The binder, a nanobody, covered a patch of the large ribosomal subunit protein eL22 where greasy and aromatic side chains from several loops and a strand lay beside acidic ones.

Target sequence: MAPMKKPVAKGGKKKKQVLKFTLDCTHPVEDGIMDAANFEQFLQERIKVNGKAGNLGGGVVTIERSKSKITVTSEVPFSKRYLKYLTKKYLKKNNLRDWLRVVANSKESYELRYFQINQDEEEEEDED

Starting nanobody: EVQLVESGGGLVQAGGSLRLSCVASGITLSNHFNAWYRQPPGNERDWVATIRRDLTLYADSVKGRFTVSRDNAKNTLYLQMNSLEPEDTATYYCWDKDAKIWGQGTLVTVSS

Modelled complex:
């Protein structure tokens, strides 16, 4: 946008699209095996923007937590699958990979769901 | 009727061991998500350990000292507590997530 006043209407790089993804951690957090604030901090430290982690691109990505749900909002291109990848890394770091799957429950959300006993063999396809 | 009944609590000196039991009736614990929690005097209930089939998880404060296990033939959940410390003093509860029930608790007191 830069110095654009009126004549700019054309082909502007309007980053109007705001991407918003949620991670629902309710089940493991309520069961005491996962700390939502710790996970939020992990995401703040690990999300890379333009190859740089730790500063969320100077604010173009924001992370908010409401109870046990974490919302990642991005003003720049940001992959839902990248968020799944980071979530799996967190689960592995915390010895939760054998307990929890990262399941897409909508186009813009993930849920941490326990493996089902009768379905464990069939639902392990969510490997990296 | 569905019940969880804890037992095995008592007074023990620091460094000692206790084994808690949680006997279920009216439900079968096999393959259930079971947990132990504890409530220290005047504090909130804290998670201790969880078991589901052969998978276990422990709170950092008890890792390496406590072991959760289950005997499916006896329909009983266990918590083996070793190297007990005064901060482990609490009422211990078992929980079954699938049935959404708690036991009534068993008191563990660890003296210094």

Residues are numbered sequentially along each chain, not by an antibody scheme. All structures and effects came from computation, with none measured by experiment. Each round made swaps in the nanobody and was compared with the parent sequence, the best design up to that point.

## Round 1: positions 33 and 52

Phe33Ala+Arg52His changed two residues touching target Trp99. CDR1's Phe33 also met target Asp31 and Tyr114, while CDR2's Arg52 lay against target Ile117 and hydrogen-bonded to the Phe115 backbone. One would expect this variant to bind more weakly than the parent sequence. It had no reliable placement, perhaps because alanine left the aromatic ring's space empty.

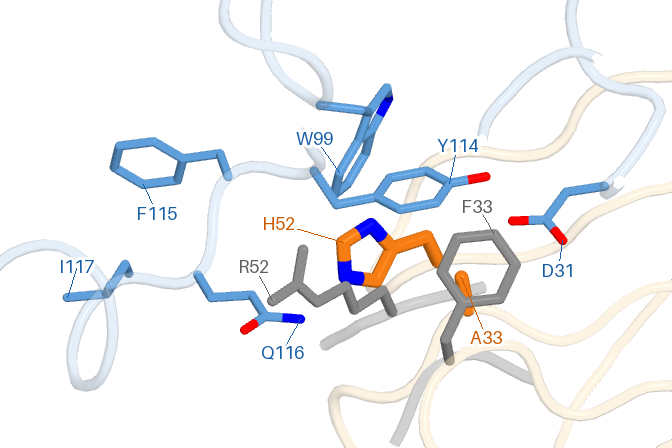
Phe33Ala+Arg52His near target Asp31, Trp99, Tyr114 and Ile117, with old side chains gray, new ones orange and target residues blue. Each close-up shows one of several predicted models, with close polar atoms joined by dashes; the text follows the consensus of the predictions, so the two can differ.

## Round 2: positions 50 and 57

Thr50Ser+Leu57Glu altered CDR2, where Thr50 touched target Trp99 and Leu57 nestled against target Ile33, Leu96 and Trp99. The complex was predicted to hold less tightly, and its geometry was uncertain. Placing a charge among those greasy side chains was plausibly costly.

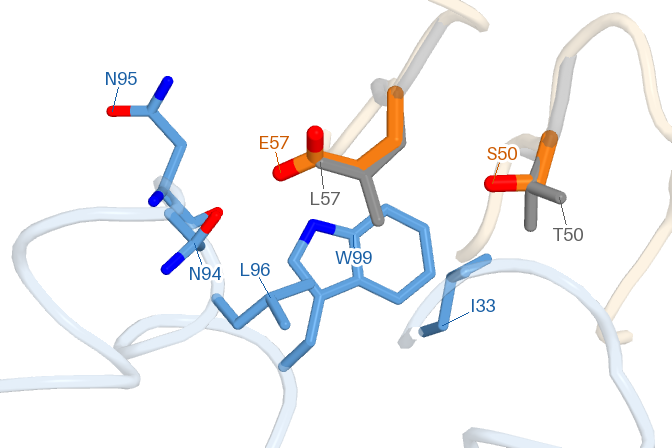
Thr50Ser+Leu57Glu laid onto the parent's pose, near target Ile33, Leu96 and Trp99.

## Round 3: positions 55 and 57

Leu55Gln+Leu57Ser replaced both that leucine and CDR2's Leu55, which rested on target Asp98 and Trp99. Edited this way, the nanobody was expected to bind less strongly. No convincing arrangement emerged, possibly because two polar replacements stripped hydrophobic cover from target Trp99.

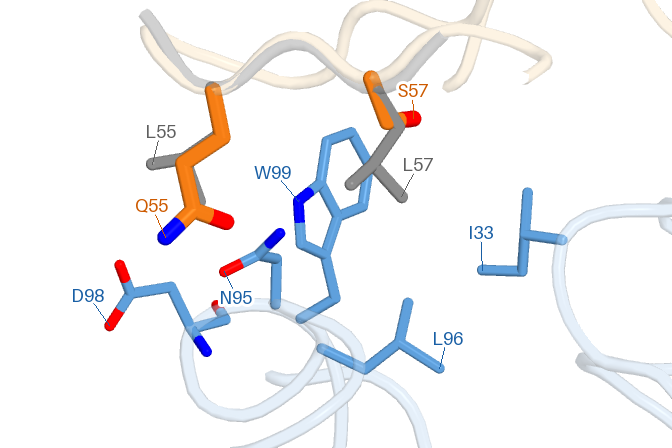
Leu55Gln+Leu57Ser laid onto the parent's pose, near target Ile33, Asp98 and Trp99.

## Round 4: positions 55 and 97

Leu55Met+Lys97Thr changed the leucine over target Asp98 and Trp99, along with CDR3's Lys97, which formed a salt bridge to target Asp31. Per the model, this probably impaired recognition. The binding mode was unresolved, and the lost charge pair seemed a likelier cause than the conservative methionine.

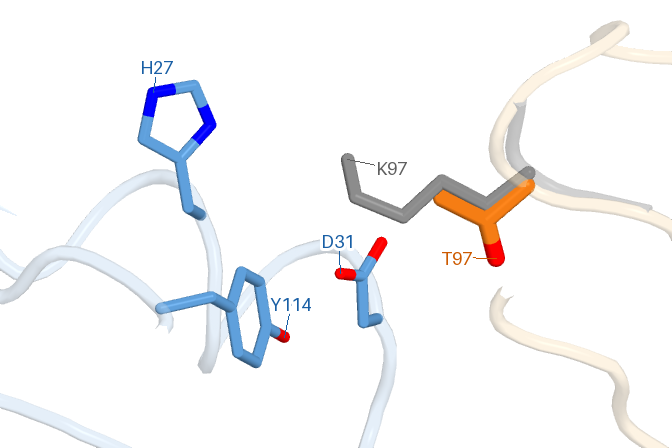
Lys97Thr laid onto the parent's pose, near target Asp31 and Tyr114.

## Round 5: positions 50 and 97

Thr50Val+Lys97Val put valine in place of both the threonine on target Trp99 and the lysine paired with target Asp31. One would expect weaker binding than with the parent sequence. The nanobody could not be placed with confidence. Valine kept threonine's shape without its hydroxyl and offered the aspartate no countercharge, and either loss might have mattered.

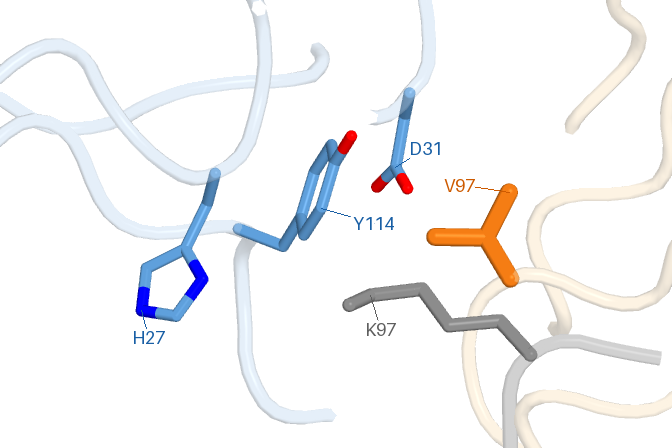
Lys97Val near target Asp31 and Tyr114.

## Round 6: positions 33 and 52

Phe33Tyr+Arg52Tyr replaced the ring against target Asp31, Trp99 and Tyr114, and the arginine reaching target Trp99, Phe115 and Ile117. The modelled complex held less tightly and had no dependable orientation. Two tyrosines may have crowded each other around target Trp99.

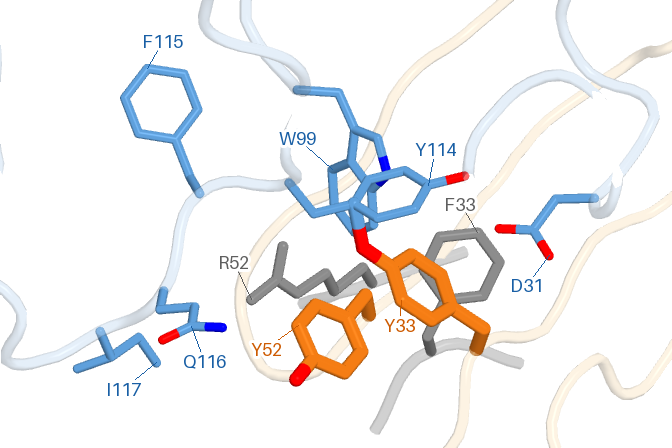
Phe33Tyr+Arg52Tyr near target Trp99, Tyr114, Phe115 and Ile117.

## Round 7: positions 33 and 51

Phe33Arg+Ile51Thr changed the same ring together with CDR2's Ile51, which only grazed target Trp99. With these swaps, the nanobody was predicted to bind less strongly. Its position was again uncertain. Arginine could in principle pair with target Asp31, but probably made a poor substitute for a ring among aromatic neighbours.

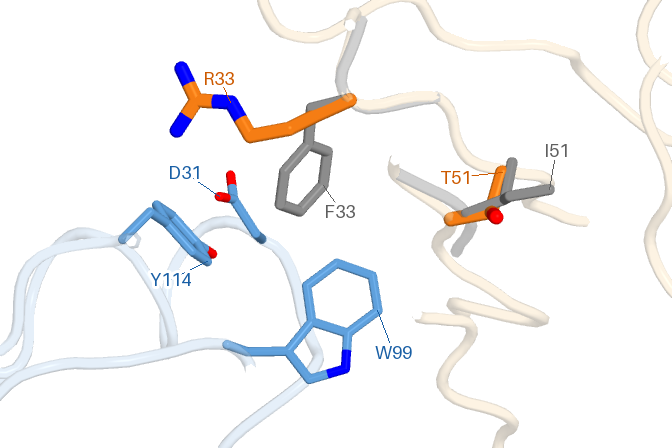
Phe33Arg+Ile51Thr laid onto the parent's pose, near target Asp31, Trp99 and Tyr114.

## Round 8: positions 52 and 53

Arg52Gln+Arg53Gly removed adjacent CDR2 arginines. Both touched target Ile117, and Arg52 also contacted target Trp99 and the Phe115 backbone. Per the model, recognition probably improved greatly, and this became the parent sequence.

Gln52 stayed against target Trp99 and Ile117 without the backbone hydrogen bond, while Gly53 just brushed Ile117. Framework Tyr37 gained packing against target Asp31, and Leu57 reached target Asn95. Shedding two long, charged side chains may have let the nanobody settle closer, though neither swap was tested alone.

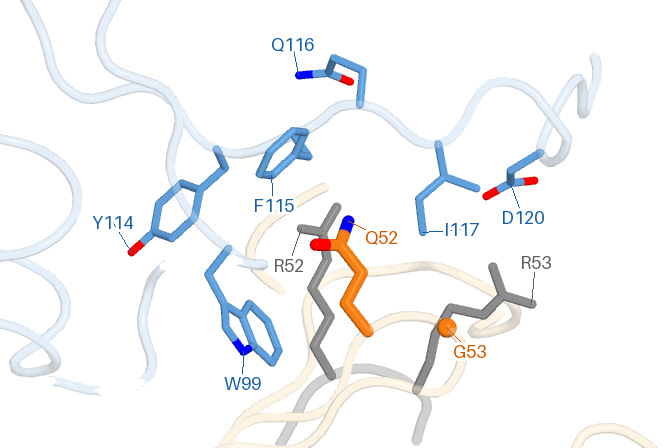
Arg52Gln+Arg53Gly near target Trp99, Phe115 and Ile117.

## Round 9: positions 28 and 50

Thr28Asn+Thr50Ile paired a CDR1 position lacking steady target contact with the threonine on target Trp99. One would expect this variant to bind far more weakly than the new parent sequence. No trustworthy complex was found, suggesting that isoleucine might be too bulky beside the tryptophan.

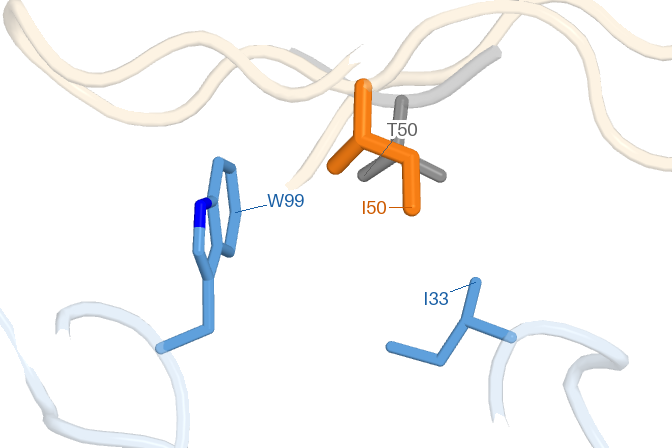
Thr50Ile near target Ile33 and Trp99.

## Round 10: positions 28, 31 and 50

Thr28His+Asn31Asp+Thr50Ile changed those two threonines plus the nanobody's Asn31, which leaned on target Ile117 from CDR1. The complex was computed to be much looser, with no settled geometry. Thr50Ile was the suspect shared with round 9, although a new negative charge near an acidic surface could also have hurt.

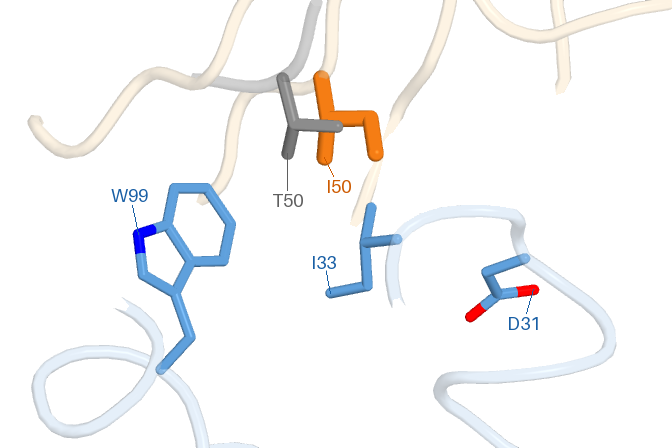
Thr50Ile near target Asp31, Ile33 and Trp99.

## Round 11: positions 55 and 57

Leu55Ile+Leu57Asn replaced the leucine on target Asp98 and Trp99, and the one now touching target Ile33, Asn95, Leu96 and Trp99. So edited, the nanobody was expected to bind much less strongly. Its placement was unreliable. Asparagine is close to leucine in size but polar, which probably suited that greasy site poorly.

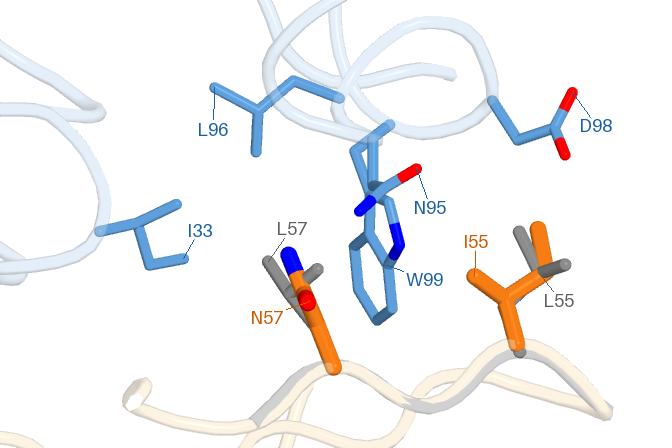
Leu55Ile+Leu57Asn laid onto the parent's pose, near target Ile33, Leu96, Asp98 and Trp99.

## Round 12: positions 28, 33 and 55

In Thr28Leu+Phe33Trp+Leu55Val, the old threonine had no lasting contact, Phe33 lay against target Ile33, Trp99 and Tyr114, and Leu55 covered target Asp98 and Trp99. Per the model, recognition was probably severely impaired. With no credible structure, the cause stayed open, though valine may have been too short at position 55.

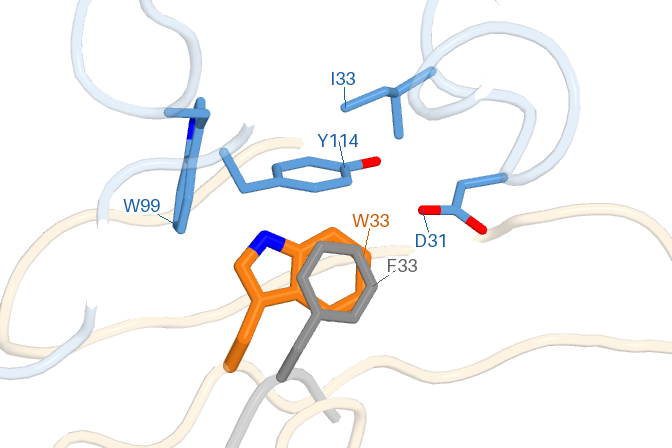
Phe33Trp near target Asp31, Ile33, Trp99 and Tyr114.

## Round 13: positions 30 and 55

Ser30Arg+Leu55Lys changed a CDR1 serine with no regular target partner and the leucine on target Asp98 and Trp99. One would expect this variant to bind more tightly, and it became the parent sequence.

Lys55 kept both contacts and added a hydrogen bond to the backbone of target Asp98, while Arg30 found no steady partner. Lysine's hydrocarbon stem could plausibly stand in for leucine while its charged tip suited the acidic surroundings.

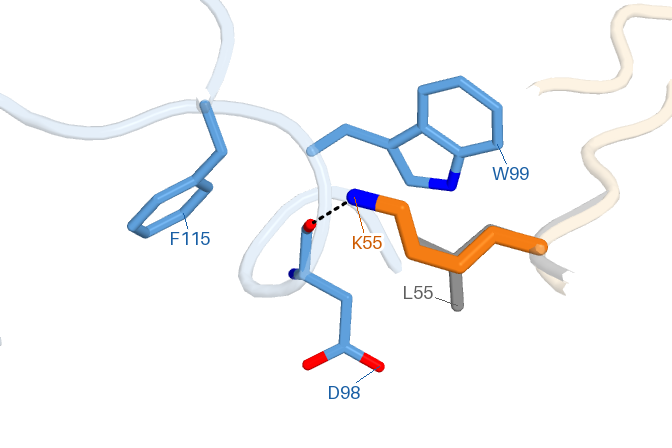
Leu55Lys near target Asp98 and Trp99.

## Round 14: positions 55 and 97

Lys55Leu+Lys97Leu removed the lysine hydrogen-bonded to target Asp98 and the one bridging to target Asp31, which now also touched target Tyr114. The predicted complex held far less tightly and lacked a clear arrangement. Earlier parents had docked well with Leu55, so losing the Lys97 salt bridge was the likelier main cause.

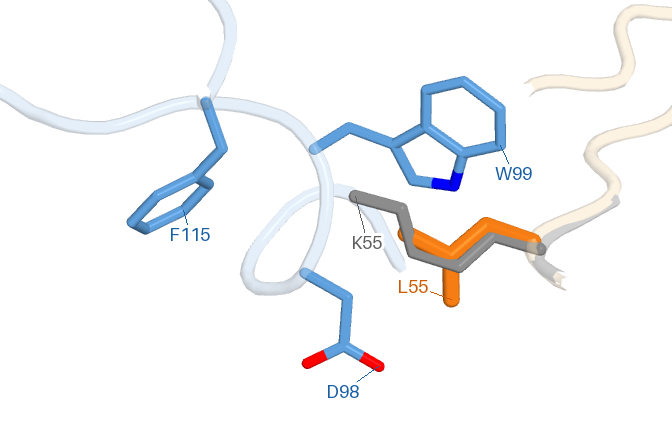
Lys55Leu laid onto the parent's pose, near target Asp98 and Trp99.

## Round 15: positions 33 and 51

Phe33Tyr+Ile51Asn altered the ring against target Ile33, Trp99 and Tyr114, and the isoleucine skimming target Trp99. With these swaps, the nanobody was predicted to bind less strongly.

Tyr33 kept both aromatic partners and hydrogen-bonded to the target Phe115 backbone, but left target Ile33. Asn51 made no steady contact, Gln52 lost target Trp99, and Leu57 lost target Leu96. The new hydrogen bond apparently did not repay the lost packing.

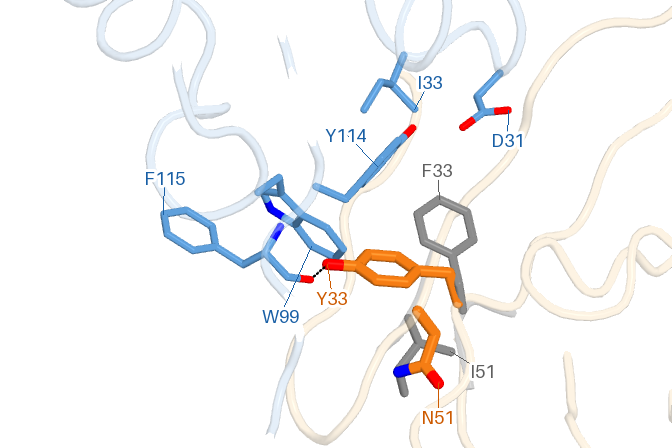
Phe33Tyr+Ile51Asn near target Ile33, Trp99, Tyr114 and Phe115.

## Round 16: positions 56 and 97

Thr56Leu+Lys97His changed a CDR2 threonine at the fringe of target Trp99 and the lysine engaging target Asp31 and Tyr114. Per the model, this probably impaired recognition. Leu56 stayed marginal, and His97 only grazed the lysine's partners. Histidine, shorter and mostly neutral, made no salt bridge, which likely explained the decline.

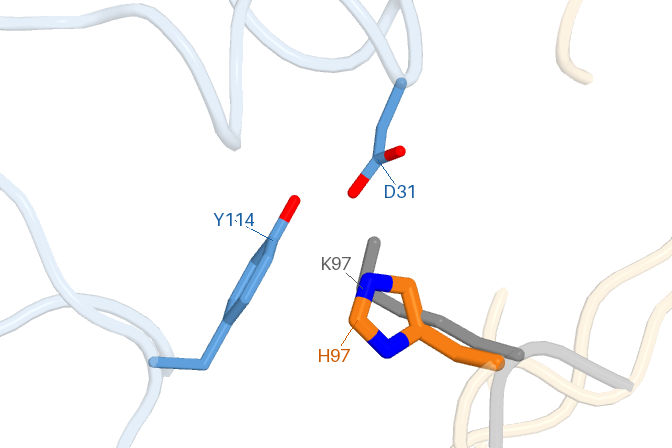
Lys97His near target Asp31 and Tyr114.

## Round 17: positions 53, 57 and 97

Gly53Met+Leu57Val+Lys97Asn replaced the glycine brushing target Ile117, the leucine on target Ile33, Leu96 and Trp99, and the lysine paired with target Asp31. One would expect far weaker binding. No firm placement emerged, and added bulk at 53, shorter reach at 57 and lost charge at 97 could each have contributed.

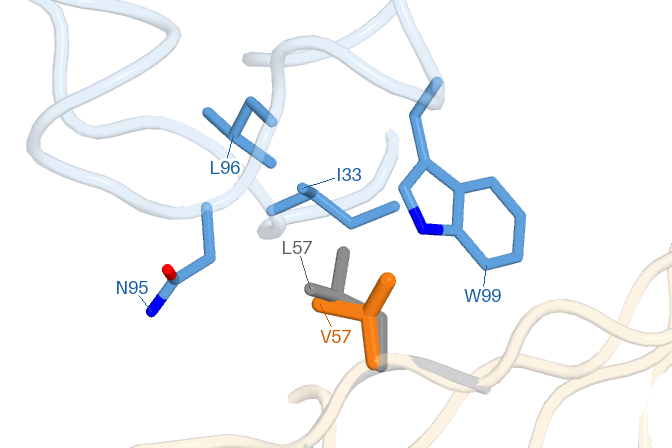
Leu57Val laid onto the parent's pose, near target Ile33, Leu96 and Trp99.

## Round 18: positions 33, 34 and 54

Phe33Trp+Asn34Thr+Asp54Arg changed the ring on target Ile33, Trp99 and Tyr114, plus CDR1's Asn34 and CDR2's Asp54, neither in steady contact. The modelled complex held more tightly than with the parent sequence, and the swaps were kept.

Trp33 retained the ring's partners and added target Asp31, while Arg54 formed a salt bridge with target Glu127. Thr34 made no lasting contact, and Lys97 lost its packing on target Tyr114. The broader ring and the charge reversal were both plausible contributors. Phe33Trp had also appeared in round 12, so its value could not be separated from the accompanying swaps.

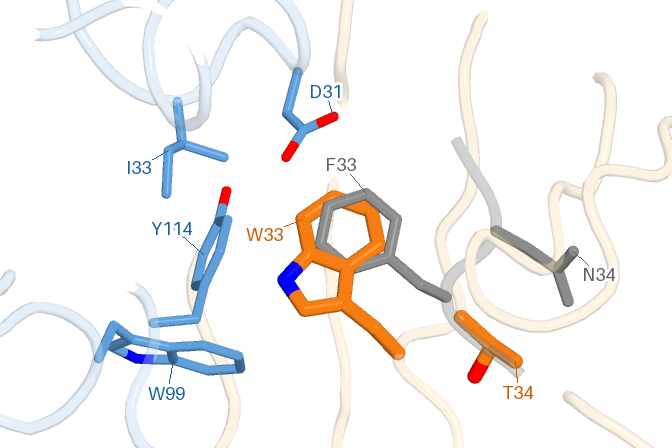
Phe33Trp+Asn34Thr near target Asp31, Ile33, Trp99 and Tyr114.

## The best design

The round 18 variant was the best overall, carrying Ser30Arg+Phe33Trp+Asn34Thr+Arg52Gln+Arg53Gly+Asp54Arg+Leu55Lys. It was predicted to bind far better than the starting nanobody, with a confidently modelled interface.

Final sequence: EVQLVESGGGLVQAGGSLRLSCVASGITLRNHWTAWYRQPPGNERDWVATIQGRKTLYADSVKGRFTVSRDNAKNTLYLQMNSLEPEDTATYYCWDKDAKIWGQGTLVTVSS

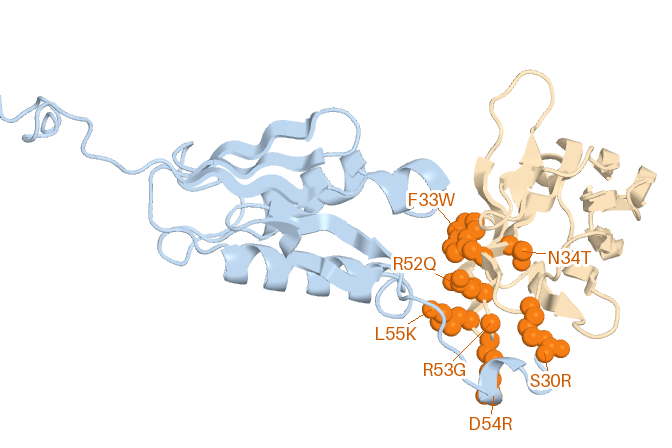
The whole final complex, with the target pale blue, the nanobody pale orange and side chains differing from the start as orange spheres.

## What the target wants

The predictions favored close packing around target Trp99, supplied by nanobody positions 33, 50, 52, 55 and 57. The preferred set was tryptophan or phenylalanine at 33, threonine at 50, glutamine at 52 beside glycine at 53, and leucine at 57. Framework Trp47 covered target Gly32 and Ile33, Tyr37 hydrogen-bonded to the target Asp31 backbone, and the nanobody's Asn31 touched target Ile117.

Around that core, the predictions favored positive side chains facing acidic target residues: Lys97 for Asp31, Lys55 for the Asp98 backbone and Arg54 for Glu127. Charge was not welcome everywhere, since the largest step came with removing the arginines at 52 and 53.

The changes to avoid were replacing Lys97 or Thr50, shortening Leu57 or making it polar, and putting a non-aromatic residue at 33 or a ring at 52. Every round combined swaps, so these preferences remained inferences about predicted binding.